Target, a DUF4160 domain-containing protein from the PVC group: MPKVACFQIPGLTCWFWSNDHEPPHFHVKRDGEWELRVKFLESVDQMFELVWGAEPKAKLLRKITQAVAENRMNLLAEWEANVNQ

Starting nanobody, numbered sequentially along the chain: DVQLVESGGGLVQPGGSLRLSCAASGRSFSASEMGWFRQAPGKAREFVVAISWTGKTNDAVSLEGRFTISRDNAKNTVYLQINSLRPEDTAVYYCASELLEYSPSRGRNVYNIYWGQGTLVTVSS

Co-folded model of the target and the binder:
């Protein structure tokens, strides 16, 4: 599975699934603690969906939010390349 | 609502330079993030560079700084300066605009990406 290339956040793994479905999103996890789906074209109040685990701390959510805001167009290009249309 | 029209593409020799323009019309140019993408035949569309509404830029690391974006809000226009052109830069170049807009079907604001029709750049001897 391809990792998100346009940014890295220490301690977190960010990746795309191939042949994914809309809306465009990536996944982020902190090993053993939680996993989020991040719908990067949604506004911040709708961006995160907890897949499993405990809800991440607000500080980490703000870091992810900022990385998305700085890289949203690049994230879309990466998502499109990994989904194959 | 938003229309983007690229121009300035053409045939150039390796080592040359080219400046692309993207004229934007419709809502909220000054509030939008603008960017350039490219798509070579048989490949996925690739991010090149973006510029925020405040003028901050973000470029693809693999392109080694050969691509410079600028914007002129008075003219609703974004530019892409491409230097030291290489054959692998041959592609259709697309202007893109990112805008946060209310979606009636979603009942909330979402980011929409608008695309131009593209302008072809061919780098060949």
């Amino acid at each position: 599975m391809p990792k998100v290339a346009c940014f890295q956040i220490p301690g977190l793994t960010c990746w795309f699934w191939s042949n994914d479905h809309e809306p465009p999103h990536f996944h982020v996890k902190r090993d053993g603690e939680w996993e989020l789906r991040v719908k990067f074209l949604e506004s911040v109040d709708q961006m995160f969906e907890l897949v499993w685990g405990a809800e991440p701390k607000a500080k980490l959510l703000r870091k992810i939010t900022q990385a998305v805001a700085e890289n949203r167009m690049n994230l879309l290009a990466e998502w499109e390349a990994n989904v194959n249309q | 609502d938003v229309q983007l029209v690229e121009s300035g593409g053409g045939l150039v020799q390796p080592g040359g330079s080219l400046r692309l323009s993207c004229a934007a019309s419709g809502r909220s140019f000054s509030a939008s993030e603008m960017g350039w993408f490219r798509q070579a035949p048989g490949k996925a569309r690739e991010f090149v560079v973006a510029i925020s509404w405040t003028g901050k830029t973000n470029d693809a690391v693999s392109l080694e700084g050969r691509f410079t974006i600028s914007r002129d809000n008075a003219k609703n226009t974004v530019y892409l300066q491409i230097n030291s052109l290489r054959p692998e830069d041959t592609a259709v170049y697309y202007c893109a605009s990112e805008l946060l807009e209310y979606s009636p079907s979603r009942g909330r604001n979402v980011y929409n990406i608008y695309w131009g029709q593209g302008t072809l750049v061919t780098v060949s001897s």

All structures and effects on binding described here came from computation, and none was measured in an experiment.

## Variant 1: Y111→L

Y111, in the nanobody's CDR3, lay against target residues L41, E42 and R72 and shared a backbone-to-backbone hydrogen bond with L41. With leucine there, the modelled interface deteriorated sharply, and no reliable arrangement of the complex emerged. A smaller, branched side chain probably could not replace the broad face of the ring.

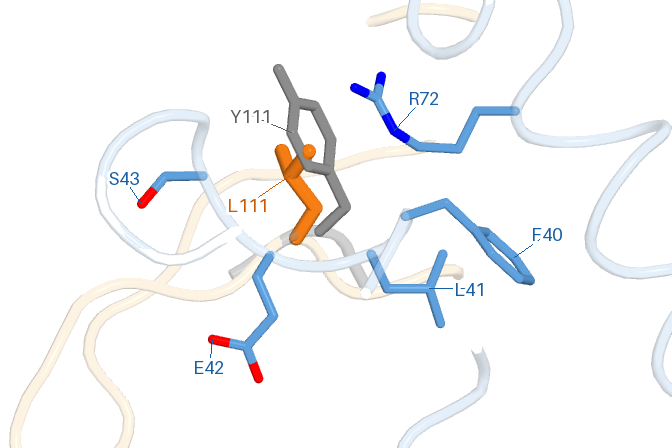
Y111→L beside target F40, L41, E42, S43 and R72, with the old side chain gray, the new one orange and target residues blue. Throughout, dashed lines are the polar contacts of just the one model drawn; the text goes by what most predictions agree on, which may be fewer bonds.

## Variant 2: N109→T

N109, also in CDR3, made a hydrogen bond through its backbone to target S43. The threonine variant was predicted to bind better and became the current lead. That bond persisted, while on the binder, framework residue F47 gained contact with target M73 and CDR3 residue E98 lost it. These shifts did not clearly explain the gain, though a β-branched residue may have steadied the loop.

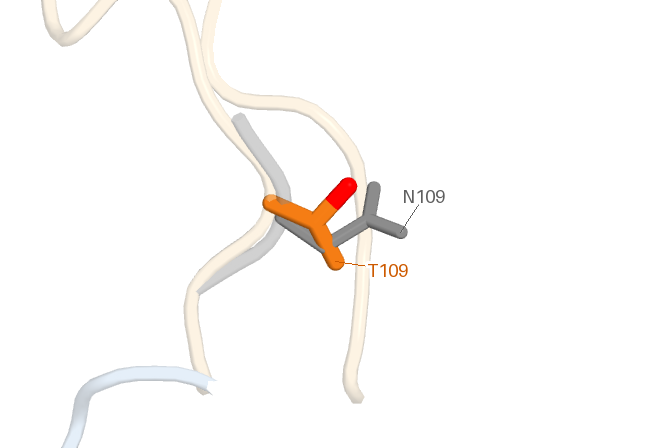
N109→T, with no target residue near enough to be drawn.

## Variant 3: R108→P

In CDR3, R108 formed a salt bridge with target E42 and rested against Q46. Proline was predicted to weaken binding severely, leaving the nanobody without a dependable placement. The mutation both removed a positive charge and constrained the backbone, and either could have been responsible.

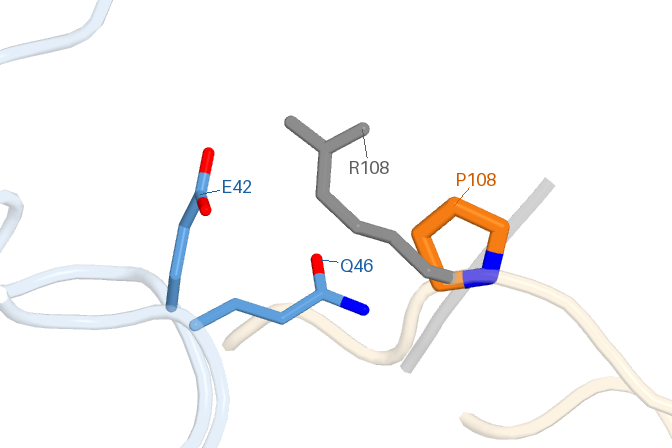
R108→P with target E42 and Q46.

## Variant 4: Y111→E

Glutamate replaced the tyrosine that spanned target L41, E42 and R72. This variant was predicted to bind far worse than the current lead, and its binding mode was unresolved. Although glutamate could in principle pair with R72, it offered no ring for packing and may have been repelled by E42.

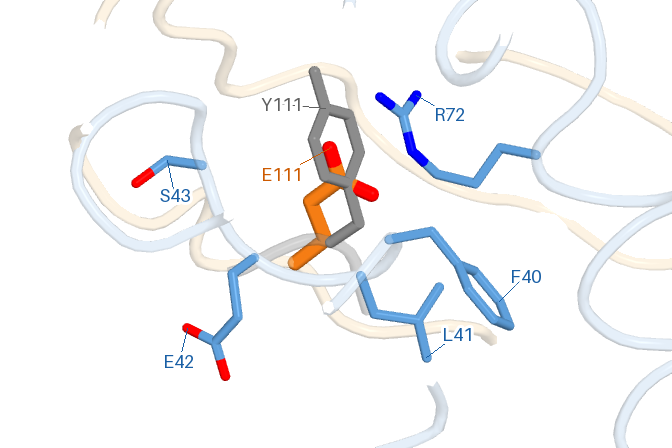
Y111→E superimposed on the earlier design's pose, with target F40, L41, E42, S43 and R72.

## Variant 5: K56→A

K56, in CDR2, only grazed target E70. Trimming it to alanine was expected to reduce affinity. A56 had no lasting contact with the target, which suggested that even a loosely placed lysine contributed some attraction to the nearby glutamate.

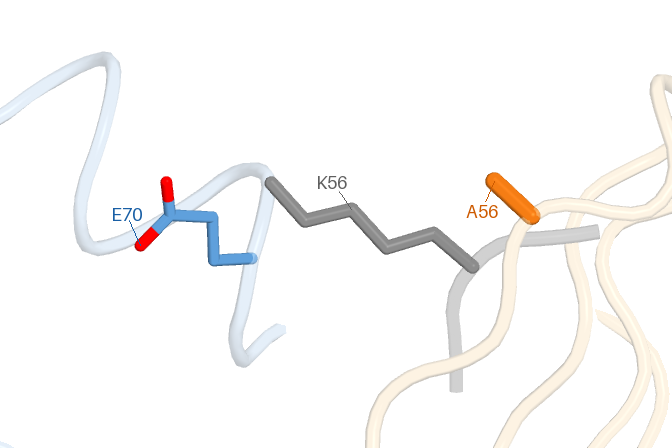
K56→A near target E70.

## Variant 6: V110→Y

CDR3 residue V110 made marginal contact with target L41 and E42. Tyrosine left predicted binding essentially unchanged and was not kept. The ring settled against both residues, but the binder's T109 lost its backbone hydrogen bond to target S43, so the two effects may have cancelled.

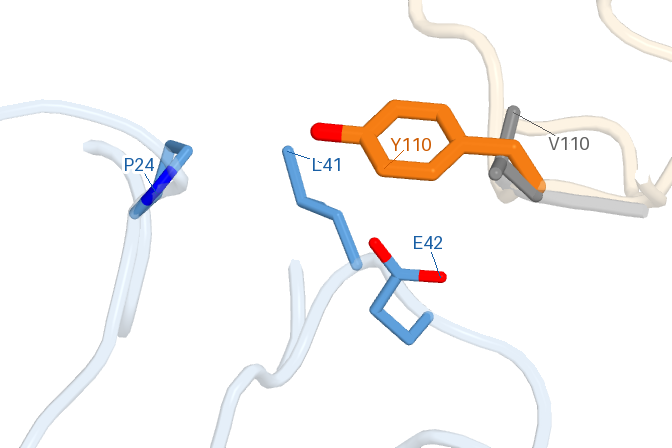
V110→Y with target P24, L41 and E42.

## Variant 7: L100→W

L100, in CDR3, brushed target S43. The modelled interface deteriorated greatly with tryptophan, and the complex could not be modelled with confidence. The leucine's scant contact did not account for so large a loss; the bulky indole may have disturbed the fold of the loop.

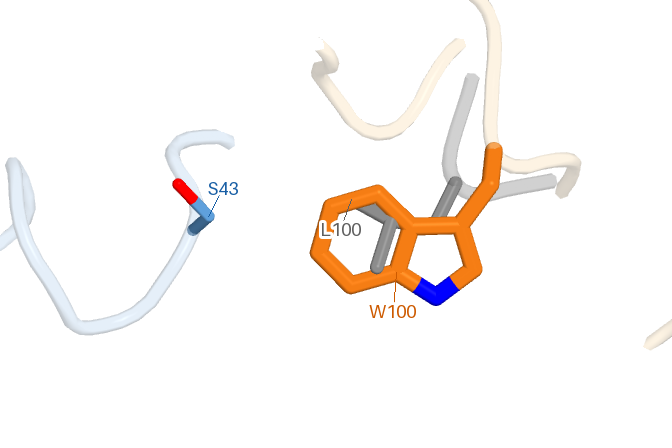
L100→W near target S43.

## Variant 8: E33→R

In the current lead, CDR1 residue E33 lightly touched target A69 and M73. Reversing its charge was predicted to strengthen binding, and the mutation was carried forward alongside T109. R33 lay against M73, as the binder's E98 and I113 now did, and framework residue F37 reached target N74. In exchange, the binder's F47 left M73, and N58 lost hydrogen bonds to target N71 and the E70 backbone. Arginine's long aliphatic stem plausibly suited methionine, and its charge may have been more welcome near E70.

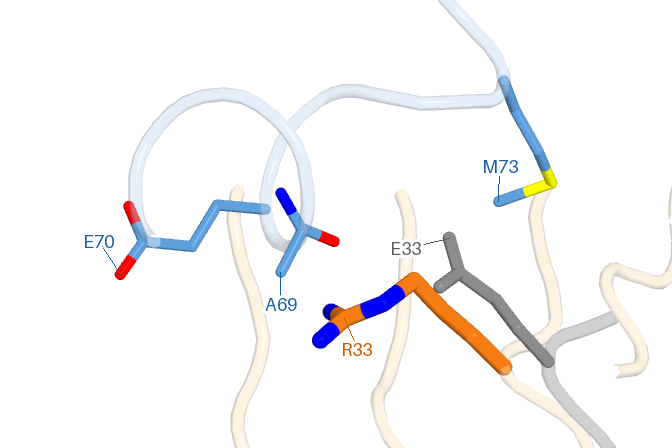
E33→R with target A69, E70 and M73.

## Variant 9: Y111→F

This mutation removed only the hydroxyl from the tyrosine lying on target L41, E42 and R72. Expected affinity stayed about level, and the current lead was retained. F111 kept the backbone hydrogen bond to L41 and the packing on L41 and R72, though not on E42. The ring therefore seemed to matter much more than its hydroxyl.

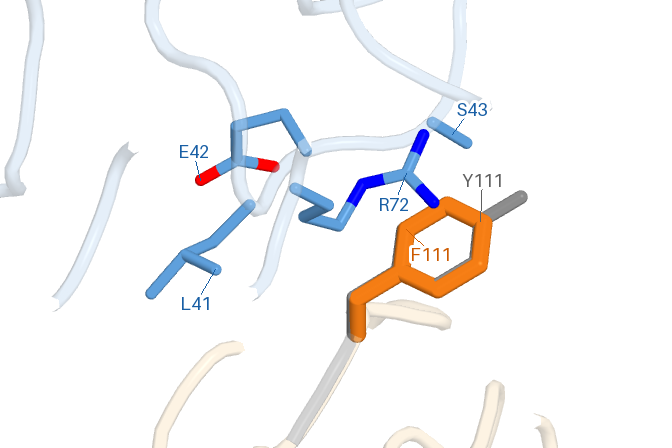
Y111→F with target L41, E42, S43 and R72.

## Variant 10: T109→D

By this stage, the binder's T109 made only slight contact with target S43. Aspartate was predicted to bind about as well, so threonine stayed. D109 touched S43 just as lightly, consistent with a peripheral side chain that could tolerate a negative charge.

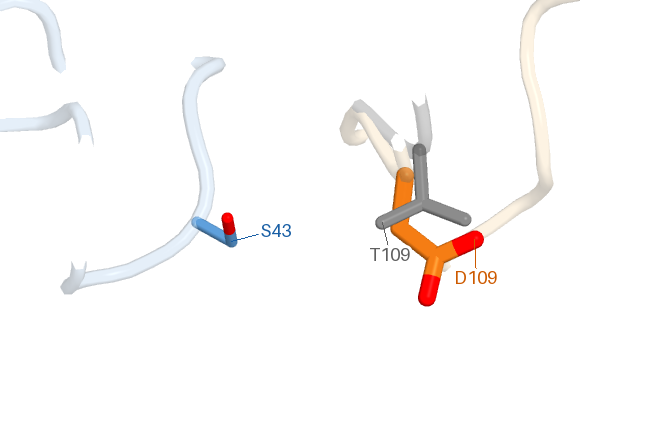
T109→D near target S43.

## Variant 11: Y111→T

Threonine took the place of the CDR3 ring covering target L41, E42 and R72. A steep fall in affinity was predicted, with no trustworthy model of the complex. Like leucine and glutamate, threonine still had the backbone atoms needed to bond with L41, but an aromatic side chain was apparently required to support that arrangement.

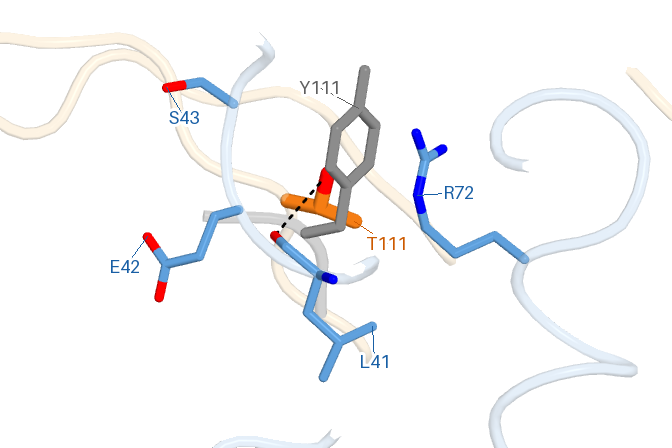
Y111→T with target L41, E42, S43 and R72.

## Variant 12: A96→M

A96, at the base of CDR3, was just within reach of target M73. The methionine variant was predicted to bind much worse, and its position on the target was uncertain. The longer side chain probably crowded the space occupied by M73 or pushed neighboring binder residues aside.

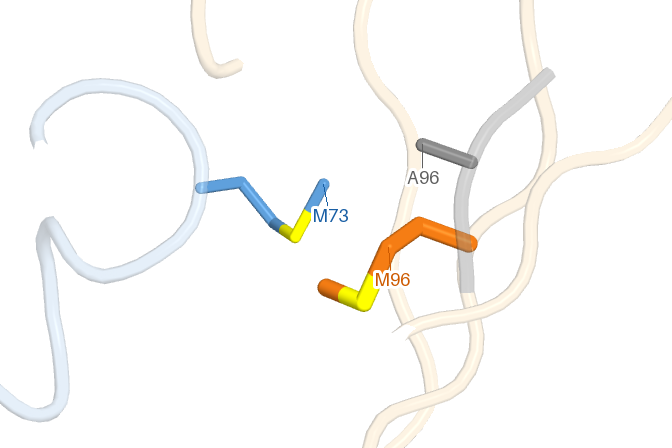
A96→M near target M73.

## Variant 13: I113→W

I113, in CDR3, sat against M73 and L76 on a target helix. Tryptophan was expected to reduce affinity drastically, and no convincing complex resulted. Hydrophobic character should have suited these neighbors, so the size or shape of the fused rings was the likelier problem.

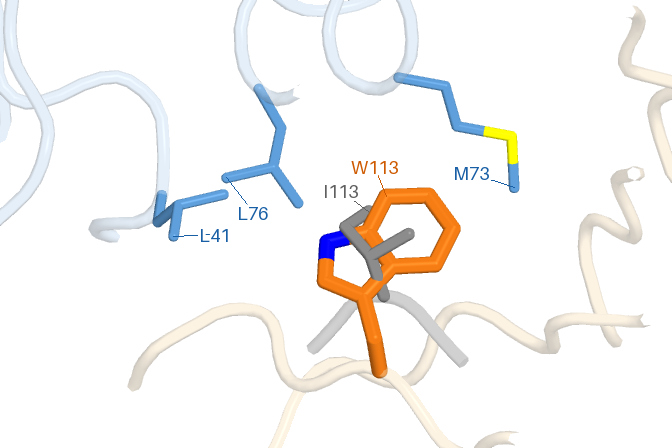
I113→W with target L41, M73 and L76.

## Variant 14: Y111→W

Here a larger aromatic replaced the tyrosine contacting target L41, E42 and R72. The modelled interface neither improved nor deteriorated appreciably, and tyrosine was kept. W111 preserved the backbone bond to L41 and packed on L41 and R72, but not E42. Elsewhere, the binder's I113 gained target R72 while F37 lost target A77. All three aromatics had now performed alike, suggesting that a flat ring mattered more than its exact size.

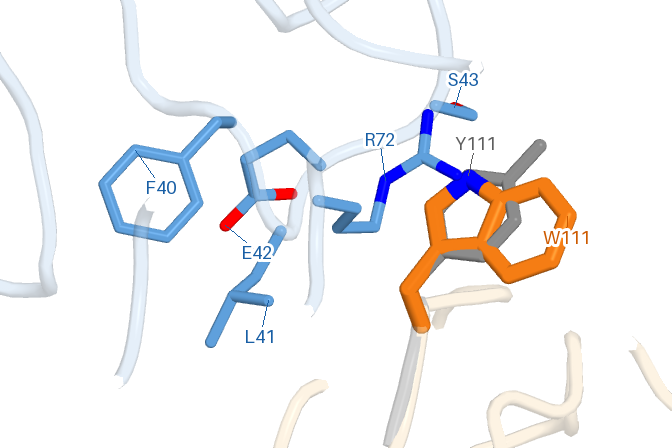
Y111→W with target F40, L41, E42, S43 and R72.

## Variant 15: N58→V

N58, in CDR2, skimmed target E70 and N71 in the current lead. Valine was predicted to weaken binding. It made no persistent target contact and lacked the amide that had hydrogen-bonded to this patch in earlier models, so even intermittent polar contacts may have been useful.

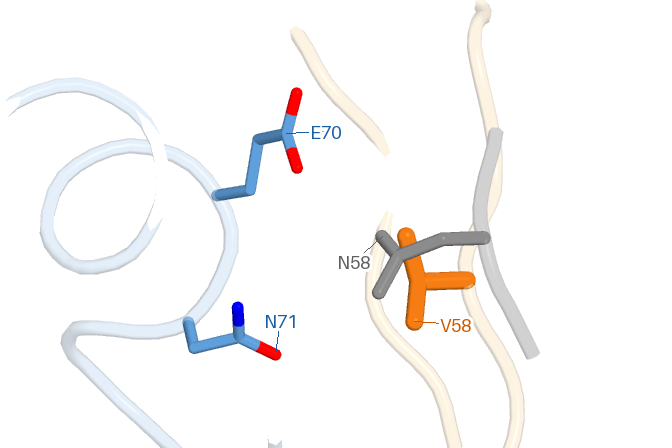
N58→V with target E70 and N71.

## Variant 16: G35→S

G35, in CDR1, had only a faint contact with target M73. Serine caused a large deterioration in the modelled interface. S35 itself still only grazed M73, but the binder's R33 lost its packing on that residue and framework residue W115 picked it up. Glycine likely left room for M73, and even a small polar side chain may have displaced it.

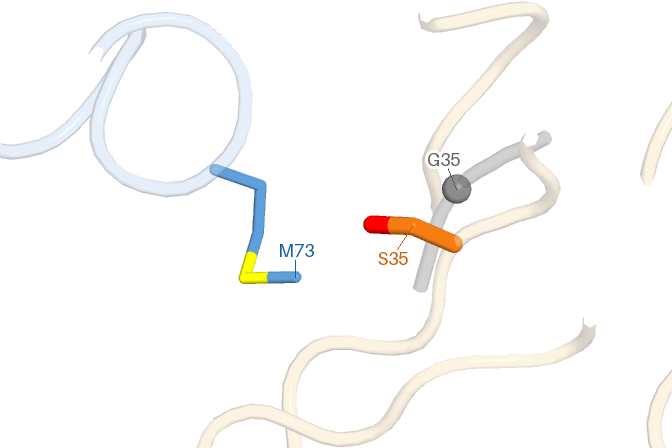
G35→S near target M73.

## Variant 17: I113→F

Phenylalanine replaced the CDR3 isoleucine that rested on target M73 and L76. The modelled interface improved, making this the current lead. F113 kept both contacts and added target L41 and R72. In the framework, A44 gained packing on target A81, F47 returned to M73, and R45 formed a salt bridge with target E80. The binder's F37 lost target N74, and E98 lost M73. A single ring apparently bridged the target's loop and helix while fitting where tryptophan had not.

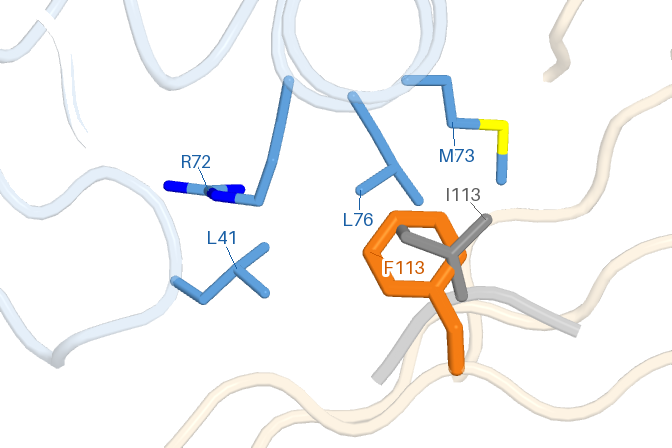
I113→F with target L41, R72, M73 and L76.

## The final design

The best design carried E33→R + N109→T + I113→F. It was predicted to bind far better than the starting nanobody, with moderate confidence in the modelled interface.

Final sequence: DVQLVESGGGLVQPGGSLRLSCAASGRSFSASRMGWFRQAPGKAREFVVAISWTGKTNDAVSLEGRFTISRDNAKNTVYLQINSLRPEDTAVYYCASELLEYSPSRGRTVYNFYWGQGTLVTVSS

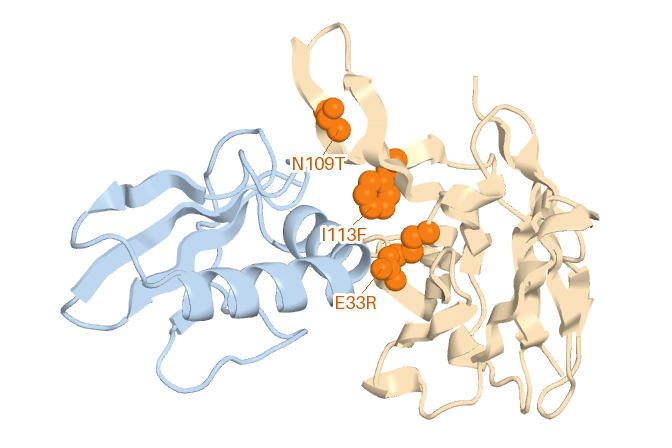
The whole final complex, with the target pale blue, the binder pale orange and the side chains that differ from the start as orange spheres.

## What the predictions favor against this target

The predictions favored a binder that surrounds target M73 and covers the adjoining helical surface. R33, F37, F47 and F113 all packed on M73, while F47 also reached N74, F37 reached A77, A44 reached A81, and F113 and W115 covered L76. Binder position 113 did best with phenylalanine, and position 33 preferred arginine to glutamate. Nearby, small residues were favored: glycine at 35 and alanine at 96.

At the target's L41 and E42 loop, the models called for an aromatic at binder position 111, with its backbone bonded to L41. Tyrosine, phenylalanine and tryptophan served about equally. Complementary charges accompanied this packing: binder R106 and R108 paired with target E42, binder E98 with target R72, and binder R45 with target E80, though of these binder residues only R108 was varied. Near target E70, the predictions favored keeping the binder's K56 and N58, the latter bonded to the E70 backbone in the final model. Threonine or aspartate suited binder position 109.

The changes to avoid, by these predictions, were a non-aromatic residue at 111, proline at 108, tryptophan at 100 or 113, and added bulk at 35 or 96. Light contact with the target did not mean that a position had room for a larger side chain.